A minibinder for aspartate kinase, variant by variant

The target is aspartate kinase from bacteria: MIRIADAIEELLQTNDFLAFGLHKDLLNLSQLARYLQPLIEARTLKEVQVSAIQMNLSRIKRRKQTVVASPLADFYIDKINIHTDLVSFTVAKSNQAHRDLNEVYNTVRQRGGFMTITEGISEITSILEKDHFPIAQETMRDSLKHVHHQLASVGVKFNEKFLEVPGVLHAMLQMVAMQGINVLEVSSTATEFIIYIQKAQVNLAFESILTRFGKDRPKQPW
The starting minibinder is: GRDDDRLFRRAQSRMDQFFEFAAGFLELIEDSGDEELLKEFKKLFQSSFEKMIKIYSAIRSSGDSSVRRSLLDELEEALESFRSAARSLARRAS

Co-folded model of the target and the binder:
Amino acid sequence: MIRIADAIEELLQTNDFLAFGLHKDLLNLSQLARYLQPLIEARTLKEVQVSAIQMNLSRIKRRKQTVVASPLADFYIDKINIHTDLVSFTVAKSNQAHRDLNEVYNTVRQRGGFMTITEGISEITSILEKDHFPIAQETMRDSLKHVHHQLASVGVKFNEKFLEVPGVLHAMLQMVAMQGINVLEVSSTATEFIIYIQKAQVNLAFESILTRFGKDRPKQPW
Amino acid sequence: GRDDDRLFRRAQSRMDQFFEFAAGFLELIEDSGDEELLKEFKKLFQSSFEKMIKIYSAIRSSGDSSVRRSLLDELEEALESFRSAARSLARRAS
């Protein structure tokens, strides 16, 4: 159970616009407090008055003396690509599933194909090319769950000088989310981010990311 | 009930989408340095937020699932109206 003030700070930290908007006079504090009330009550497990939330928002607004320039102001991407005709599936974690996935991966790799394996807390998700999906169907002894066909990815490559810039992945996901595109999976390496989405939406995602972060950025179409 | 929780979470998701869209759009306006566009966007945002908060509050206070579903549709329409109006502002500024 967390304190009311801490719940407010946490909610503001997860929504950059709300924190920034408090300093730009975009937000009606009483309306914002009414919006936040149920979210704060869920986090604190208590009833919380709108006036208490509003007072805390006012204090936060006064406490921030200067707005720091956006850390993304100079960010740009070096390369962007699309990879189409992908399929994802999920299996429960087990020793058998690990062995089977390694076999699938080795076979796909011998054929020069693309495959990912992402291990979570209780499940493993793999993404591979449609042409290689039958290998997984034939090899995996465990049931394939959450199978998604007709996927594509948008991958970006950025310069190492941006490794310590906070918020790069968030900004990329925000641009995609603004277009109503559901992101199925995200993966990263040191200097690459890849998002996986429905193939039908990939051109819009590509254009949105390129417009926002391309080196020679064209005027925004919105 | 559990269905009510899901409907309320969907309403919250629409409000999150509203804020996320507004954040991205505000960044673009500030990068452009167009003070008149910023003024117009502020006005649009504030009126849209007022409308969406009223619908959101009505979803929260309604006891009828059919009414809540109808209000969710209204909330979605308000969100799309805001997005459309914001994009129209951007096109006029370009």
The structures here are computed, and so is every effect on binding, judged from how a structure prediction model scores the interface; nothing is measured.

1. The first variant carries four edits to the starting design: F19K, A23W and E30Q on helix 1, and Y56D on helix 2. Together they are predicted to weaken binding, so the start remains the best design so far. In the start, the binder's F19 lies against the target's F17, L18 and Y35, its A23 against F17, and its Y56 against Y35 and P38, while E30 only grazes F20 and K24. The model can't place the variant with confidence, so its new contacts can't be read. One likely reason is that F19K puts a charge where an aromatic ring had greasy neighbors, but the four edits can't be separated.

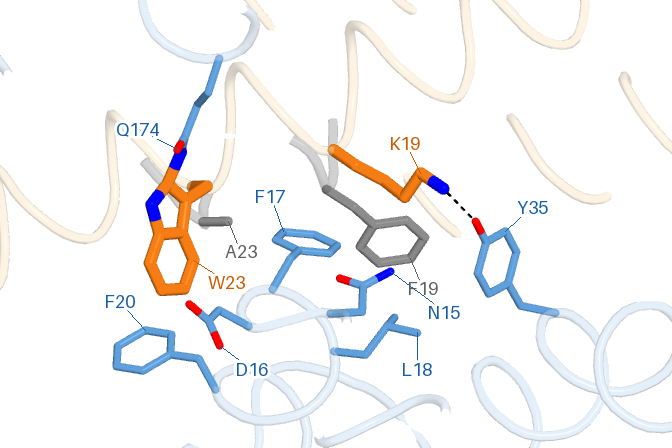
Close-up of the binder edits F19K and A23W, old side chains gray and new ones orange, with target residues including F17, L18 and Y35 in blue. In every panel, a dashed line is a polar contact in that particular model; the description keeps to bonds found in a majority of the models.

2. The next variant makes one edit to the start, E50G on helix 2. It is expected to make almost no difference to binding, and the start stays in place. The binder's E50 makes only slight contact with the target's Q31, and G50 does the same. Glycine has no side chain, so the likely reading is that this glutamate had little to lose here.

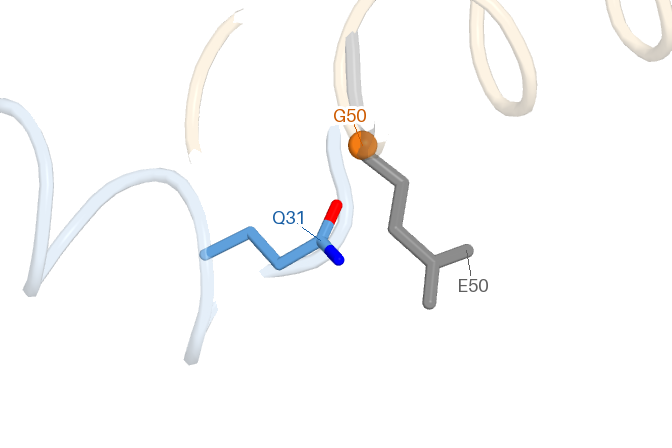
Close-up of the binder edit E50G, with the old binder laid onto the new pose and the target's Q31 shown.

3. Now four edits to the start: Q12E on helix 1, K42Y and F49L on helix 2, and A90F on helix 3. The combination is predicted to destabilize the complex, and it is not carried forward. Before the edits, the binder's Q12 rests on the target's L39, and F49 on Q31 and L32. K42 uses its side chain to hydrogen-bond the backbone of K24 and also touches L26, while A90 has no lasting contact. The variant gets no trustworthy pose. Perhaps tyrosine's rigid ring can't stand in for lysine's long, flexible chain at 42, though any of the four could be to blame.

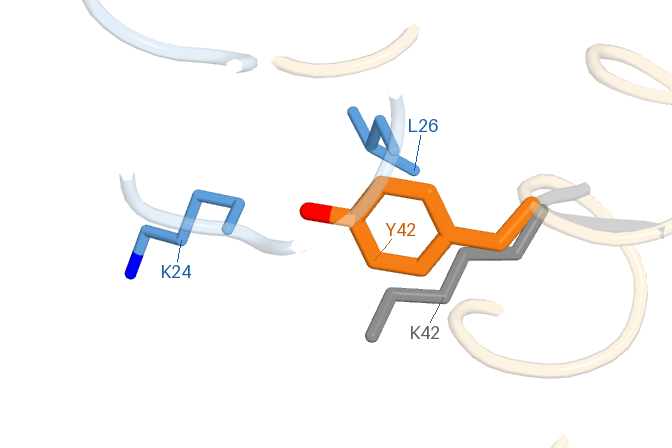
Close-up of the binder edit K42Y, with the variant laid onto the earlier design's pose and the target's K24 and L26 shown.

4. This variant makes a single edit to the start, Y56Q on helix 2. It is predicted to strengthen binding by a large margin, and it becomes the best design so far. The contacts don't explain why: the binder's Y56 lies against the target's Y35 and P38, whereas Q56 only brushes Y35. Since nothing else changes, the gain does belong to this edit.

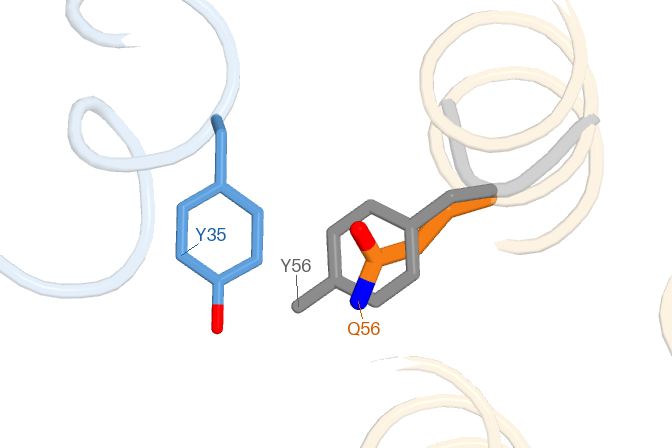
Close-up of the binder edit Y56Q, with the old binder laid onto the new pose and the target's Y35 shown.

5. Two edits come next, E27L on helix 1 and R60W on helix 2. As a pair they are expected to help, and both are kept in the new best design so far. The binder's E27 gives up a salt bridge with the target's R212, and L27 settles against F20 instead. At 60, arginine touches P38, while tryptophan covers both P38 and L39. Q56 now rests more firmly on Y35, too. A plausible reason is that two larger greasy surfaces suit these greasy neighbors, but the pair shares the credit.

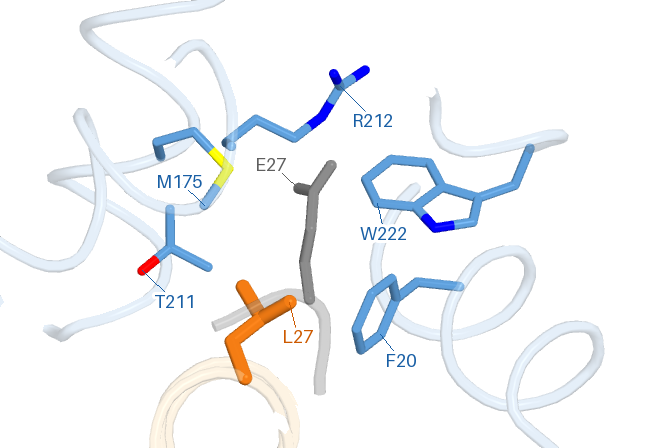
Close-up of the binder edit E27L, with the target's F20, M175, T211, R212 and W222 shown.

6. Here a single edit, M15E on helix 1, is tried on that design. It is predicted to weaken binding, so methionine stays. The binder's M15 sits against the target's Y35. E15 keeps that contact and even adds a hydrogen bond to Y35, yet Q56 loses its hold on Y35 and W60 its hold on L39. The likely cost is a charged group placed against an aromatic ring, which one hydrogen bond doesn't repay.

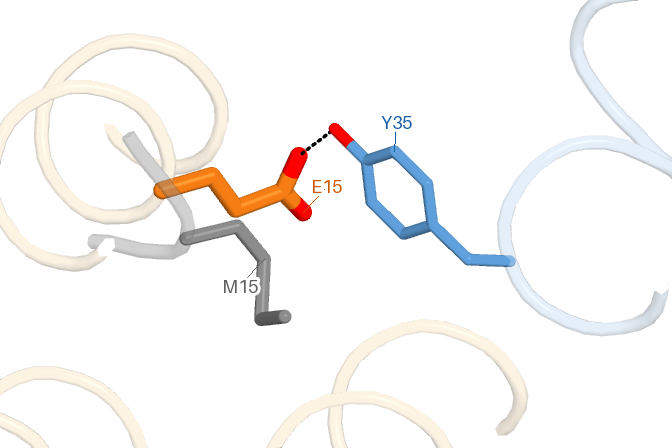
Close-up of the binder edit M15E, with the target's Y35 shown.

7. Four edits follow: E20R, F21R and L26D on helix 1, and E50A on helix 2. This set is expected to hurt badly, and the best design so far is unchanged. The binder's residue 20 moves from the target's F17 to M178, and R21 finds only glancing contacts. L26, which lay against the target's F20, K24 and L26, becomes an aspartate that merely grazes them. E50 had acquired a hydrogen bond to Q31 and a salt bridge with R34, and alanine loses both. The charge that L26D brings into a largely greasy spot is one suspect among several.

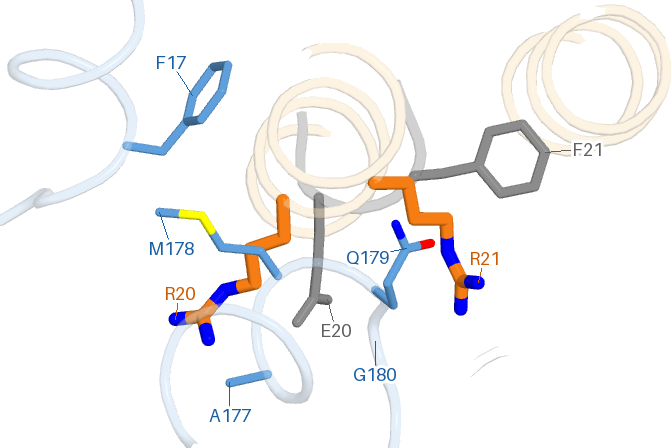
Close-up of the binder edits E20R and F21R, with target residues F17, A177, M178, Q179 and G180 shown.

8. The next four are E20M and A22F on helix 1, with K42N and F49L on helix 2. Together they are predicted to destabilize the complex strongly, and none is kept. Some contacts actually grow: the binder's M20 reaches the target's F17, A177 and M178, and F22 touches F20, G21 and L26. On the other side of the ledger, N42 loses the hydrogen bond to the backbone of K24, and L49 keeps Q31 but drops L27 and Y35. Asparagine may simply be too short to replace lysine, though the bundle hides each edit's share.

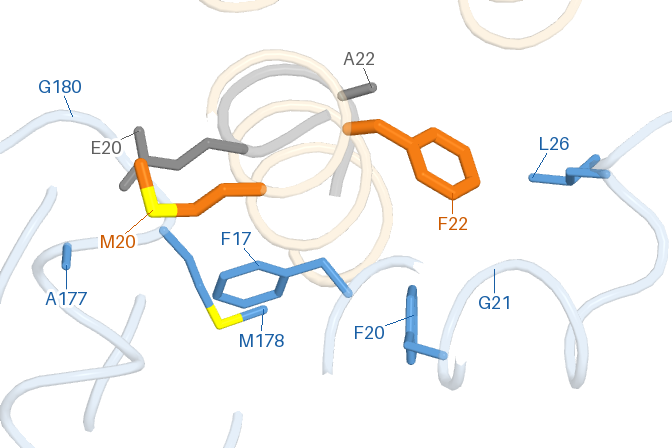
Close-up of the binder edits E20M and A22F, with target residues including F17, F20, L26 and M178 shown.

9. E50G returns, alone, this time on the improved design. Now it is predicted to weaken binding, and glutamate stays at 50. In this background the binder's E50 has a hydrogen bond to the target's Q31 and a salt bridge with R34; G50 barely meets Q31, and Q56 comes away from Y35. The same edit was neutral on the start, where E50 had neither bond, so the loss probably reflects those missing polar contacts.

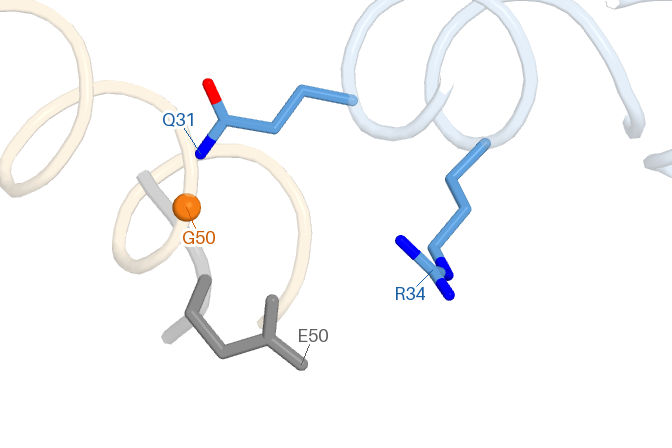
Close-up of the binder edit E50G, with the target's Q31 and R34 shown.

10. This variant combines F21V and A23E on helix 1 with F49Y and E50W on helix 2. It is expected to bind far less well, and the best design so far stands. Beforehand, the binder's A23 touches the target's F17 and F20, F49 lies against L27, Q31 and Y35, and E50 bonds to Q31 and R34; F21 has no steady contact. No reliable pose comes back for the variant. Tryptophan can't replace glutamate's salt bridge with R34, which may contribute, but the cause can't be pinned to one edit.

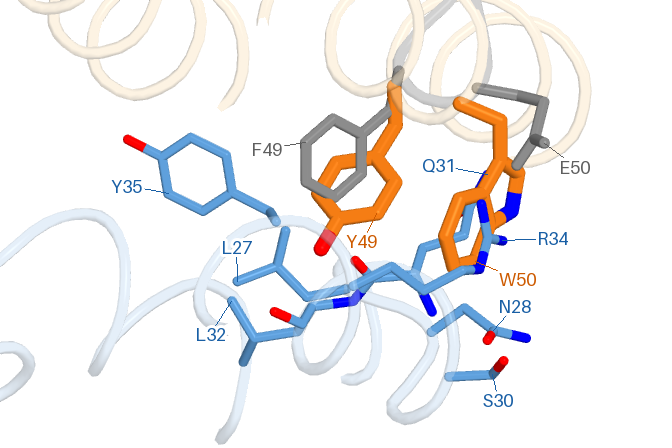
Close-up of the binder edits F49Y and E50W, with the variant laid onto the earlier design's pose and target residues including L27, Q31, R34 and Y35 shown.

11. Two helix 1 edits, Q12D and A23W, are tried together. The pair is predicted to weaken binding sharply, and neither is kept. The binder's Q12 has a hydrogen bond to the target's Y35, and D12 has no steady contact. W23 does gain ground, touching D16 as well as F17 and F20, but Q56 lets go of Y35 and W60 of L39. Aspartate's shorter side chain may fall short of Y35, though the bulk at 23 could matter as much.

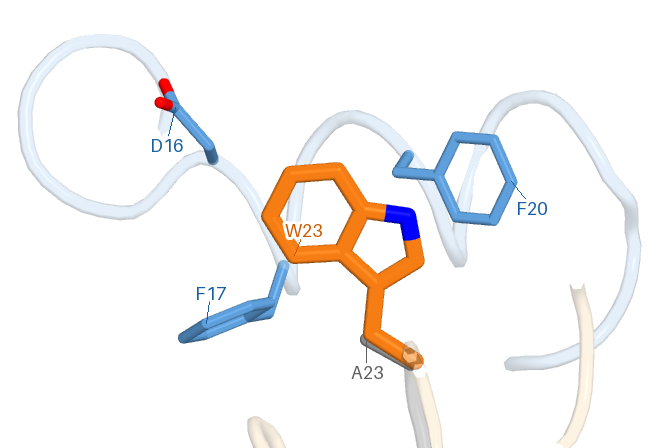
Close-up of the binder edit A23W, with the old binder laid onto the new pose and the target's D16, F17 and F20 shown.

12. Next come D16E, F19M and G24A on helix 1, and I53E on helix 2. The four are expected to hurt binding severely, so the design stays as it was. The binder's D16 hydrogen-bonds the target's N15, F19 lies against F17, L18 and Y35, and I53 against Q31, R34 and Y35; G24 hardly meets Q179. The variant's pose is too uncertain to read. Losing F19's aromatic ring beside two other aromatics is a reasonable suspicion, but no more than that.

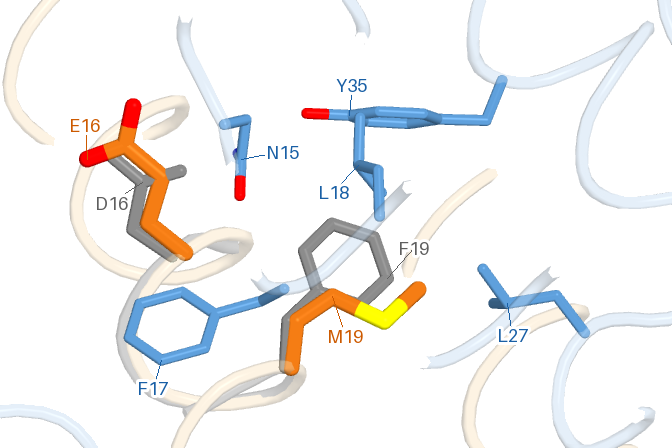
Close-up of the binder edits D16E and F19M, with the variant laid onto the earlier design's pose and target residues including N15, F17, L18 and Y35 shown.

13. A single helix 1 edit, E20R, is tested by itself. Predicted binding hardly moves, and the best design so far keeps its glutamate. The binder's residue 20 rests on the target's F17 before and after. Both side chains are long enough to lie along that ring, which may be why even a reversed charge matters little.

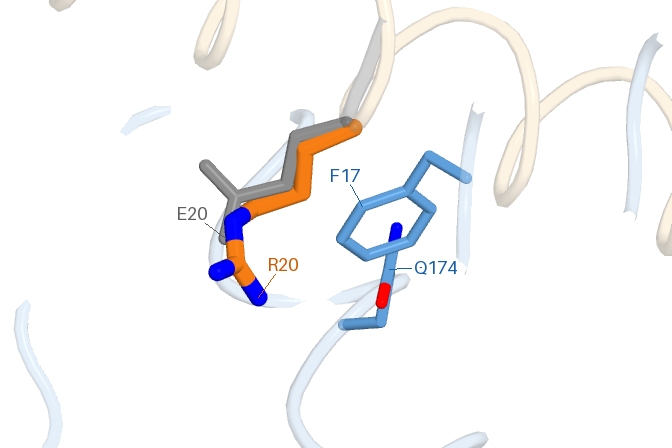
Close-up of the binder edit E20R, with the old binder laid onto the new pose and the target's F17 and Q174 shown.

14. Four edits arrive together: M15I, D16L and A23R on helix 1, and E50G on helix 2. The combination is predicted to strengthen binding, and all four are carried forward in a new best design so far. The binder's I15 keeps the contact with the target's Y35, while L16 gives up a hydrogen bond to N15, and G50 again loses the bonds to Q31 and R34. R23 forms a salt bridge with the target's D16 and touches F17 and F20, despite sitting near the like-charged R212. The whole pose shifts, bringing the binder's F8 onto P38 and L39 and Q12 onto L39. The new salt bridge is a natural candidate for the gain, but nothing here isolates it.

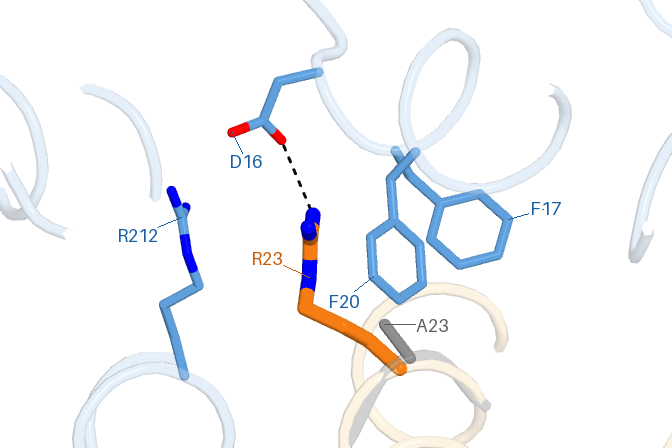
Close-up of the binder edit A23R, with the old binder laid onto the new pose and the target's D16, F17, F20 and R212 shown.

15. On that design, the next variant makes F19M, F21W and R23E on helix 1, and I53K on helix 2. It is predicted to destabilize the complex by a wide margin, and it is set aside. The binder's E23 keeps only F20, losing the salt bridge with the target's D16. M19 touches D16, F17 and F20 but leaves L18 and Y35. W21 finds M178, and K53 hydrogen-bonds Y35, yet the pose shifts and F8 and Q12 lose P38 and L39. Swapping a positive charge for a negative one near D16 probably hurts, with the other edits possibly adding to it.

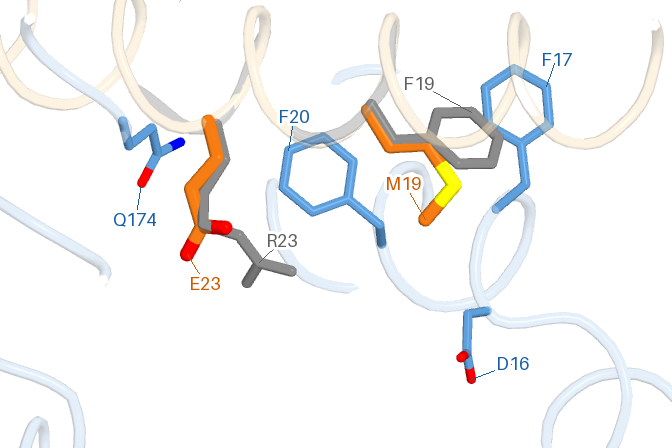
Close-up of the binder edits F19M and R23E, with the old binder laid onto the new pose and the target's D16, F17, F20 and Q174 shown.

16. The last variant brings A22G, G24N and L27M on helix 1, and W60F on helix 2. It is expected to bind much more weakly, and the best design so far is retained. The binder's N24 gains a hydrogen bond to the target's Q174 and touches M175 and M178. Meanwhile G22 nearly loses F17, M27 trades F20 for R212, and F60 loses everything W60 had: P38, E41, A42 and a hydrogen bond to E41. Phenylalanine's ring has no polar group to make that bond, a likely part of the loss, though not one that can be isolated.

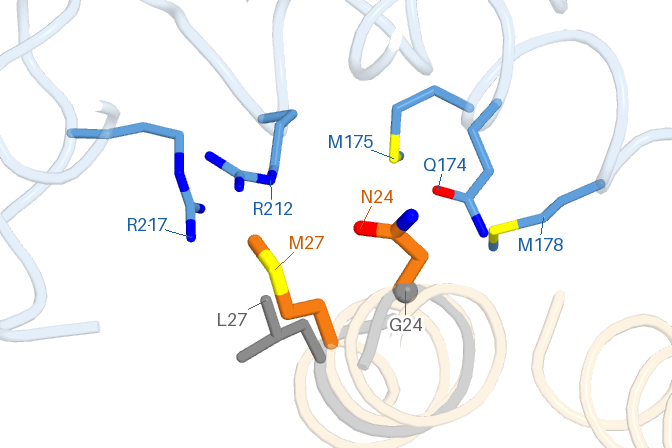
Close-up of the binder edits G24N and L27M, with the old binder laid onto the new pose and target residues including Q174, M175, M178 and R212 shown.

The overall best is the fourteenth variant, predicted to bind far better than the start: GRDDDRLFRRAQSRILQFFEFARGFLLLIEDSGDEELLKEFKKLFQSSFGKMIKIQSAIWSSGDSSVRRSLLDELEEALESFRSAARSLARRAS

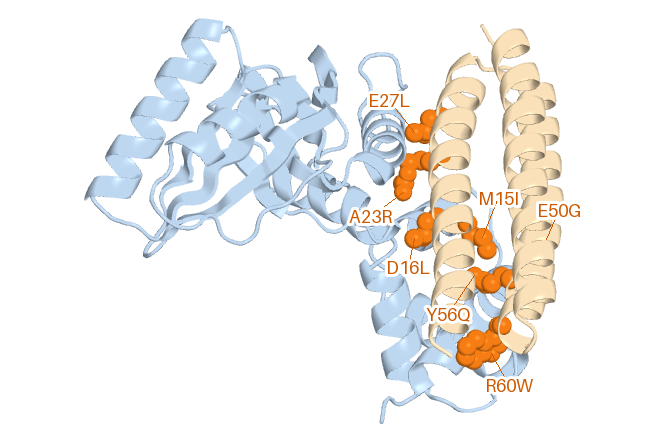
The whole final complex, target pale blue and binder pale orange, with the side chains that differ from the start as orange spheres.

So what does this target want? The predictions favor a greasy, partly aromatic face on helices 1 and 2, with a few well-placed polar groups. At 15, a greasy side chain is preferred over glutamate against the target's Y35. Phenylalanine at 19 and 49, leucine at 26 and isoleucine at 53 look worth keeping, though their replacements failed only in groups. Leucine at 27 and tryptophan at 60 arrived together in a gain, so their shares are unknown. Glutamine at 56 has the clearest support, from a single edit. Lysine at 42 reaches the backbone of the target's K24, and arginine at 23 can pair with D16; both are sensible choices, neither proven alone. Position 20 tolerates either charge, and the value of glutamate at 50 depends on the rest of the design. The things to avoid are charges pushed against greasy or aromatic target residues, and the assumption that more contacts mean better binding: several variants gained contacts and were still predicted to bind worse.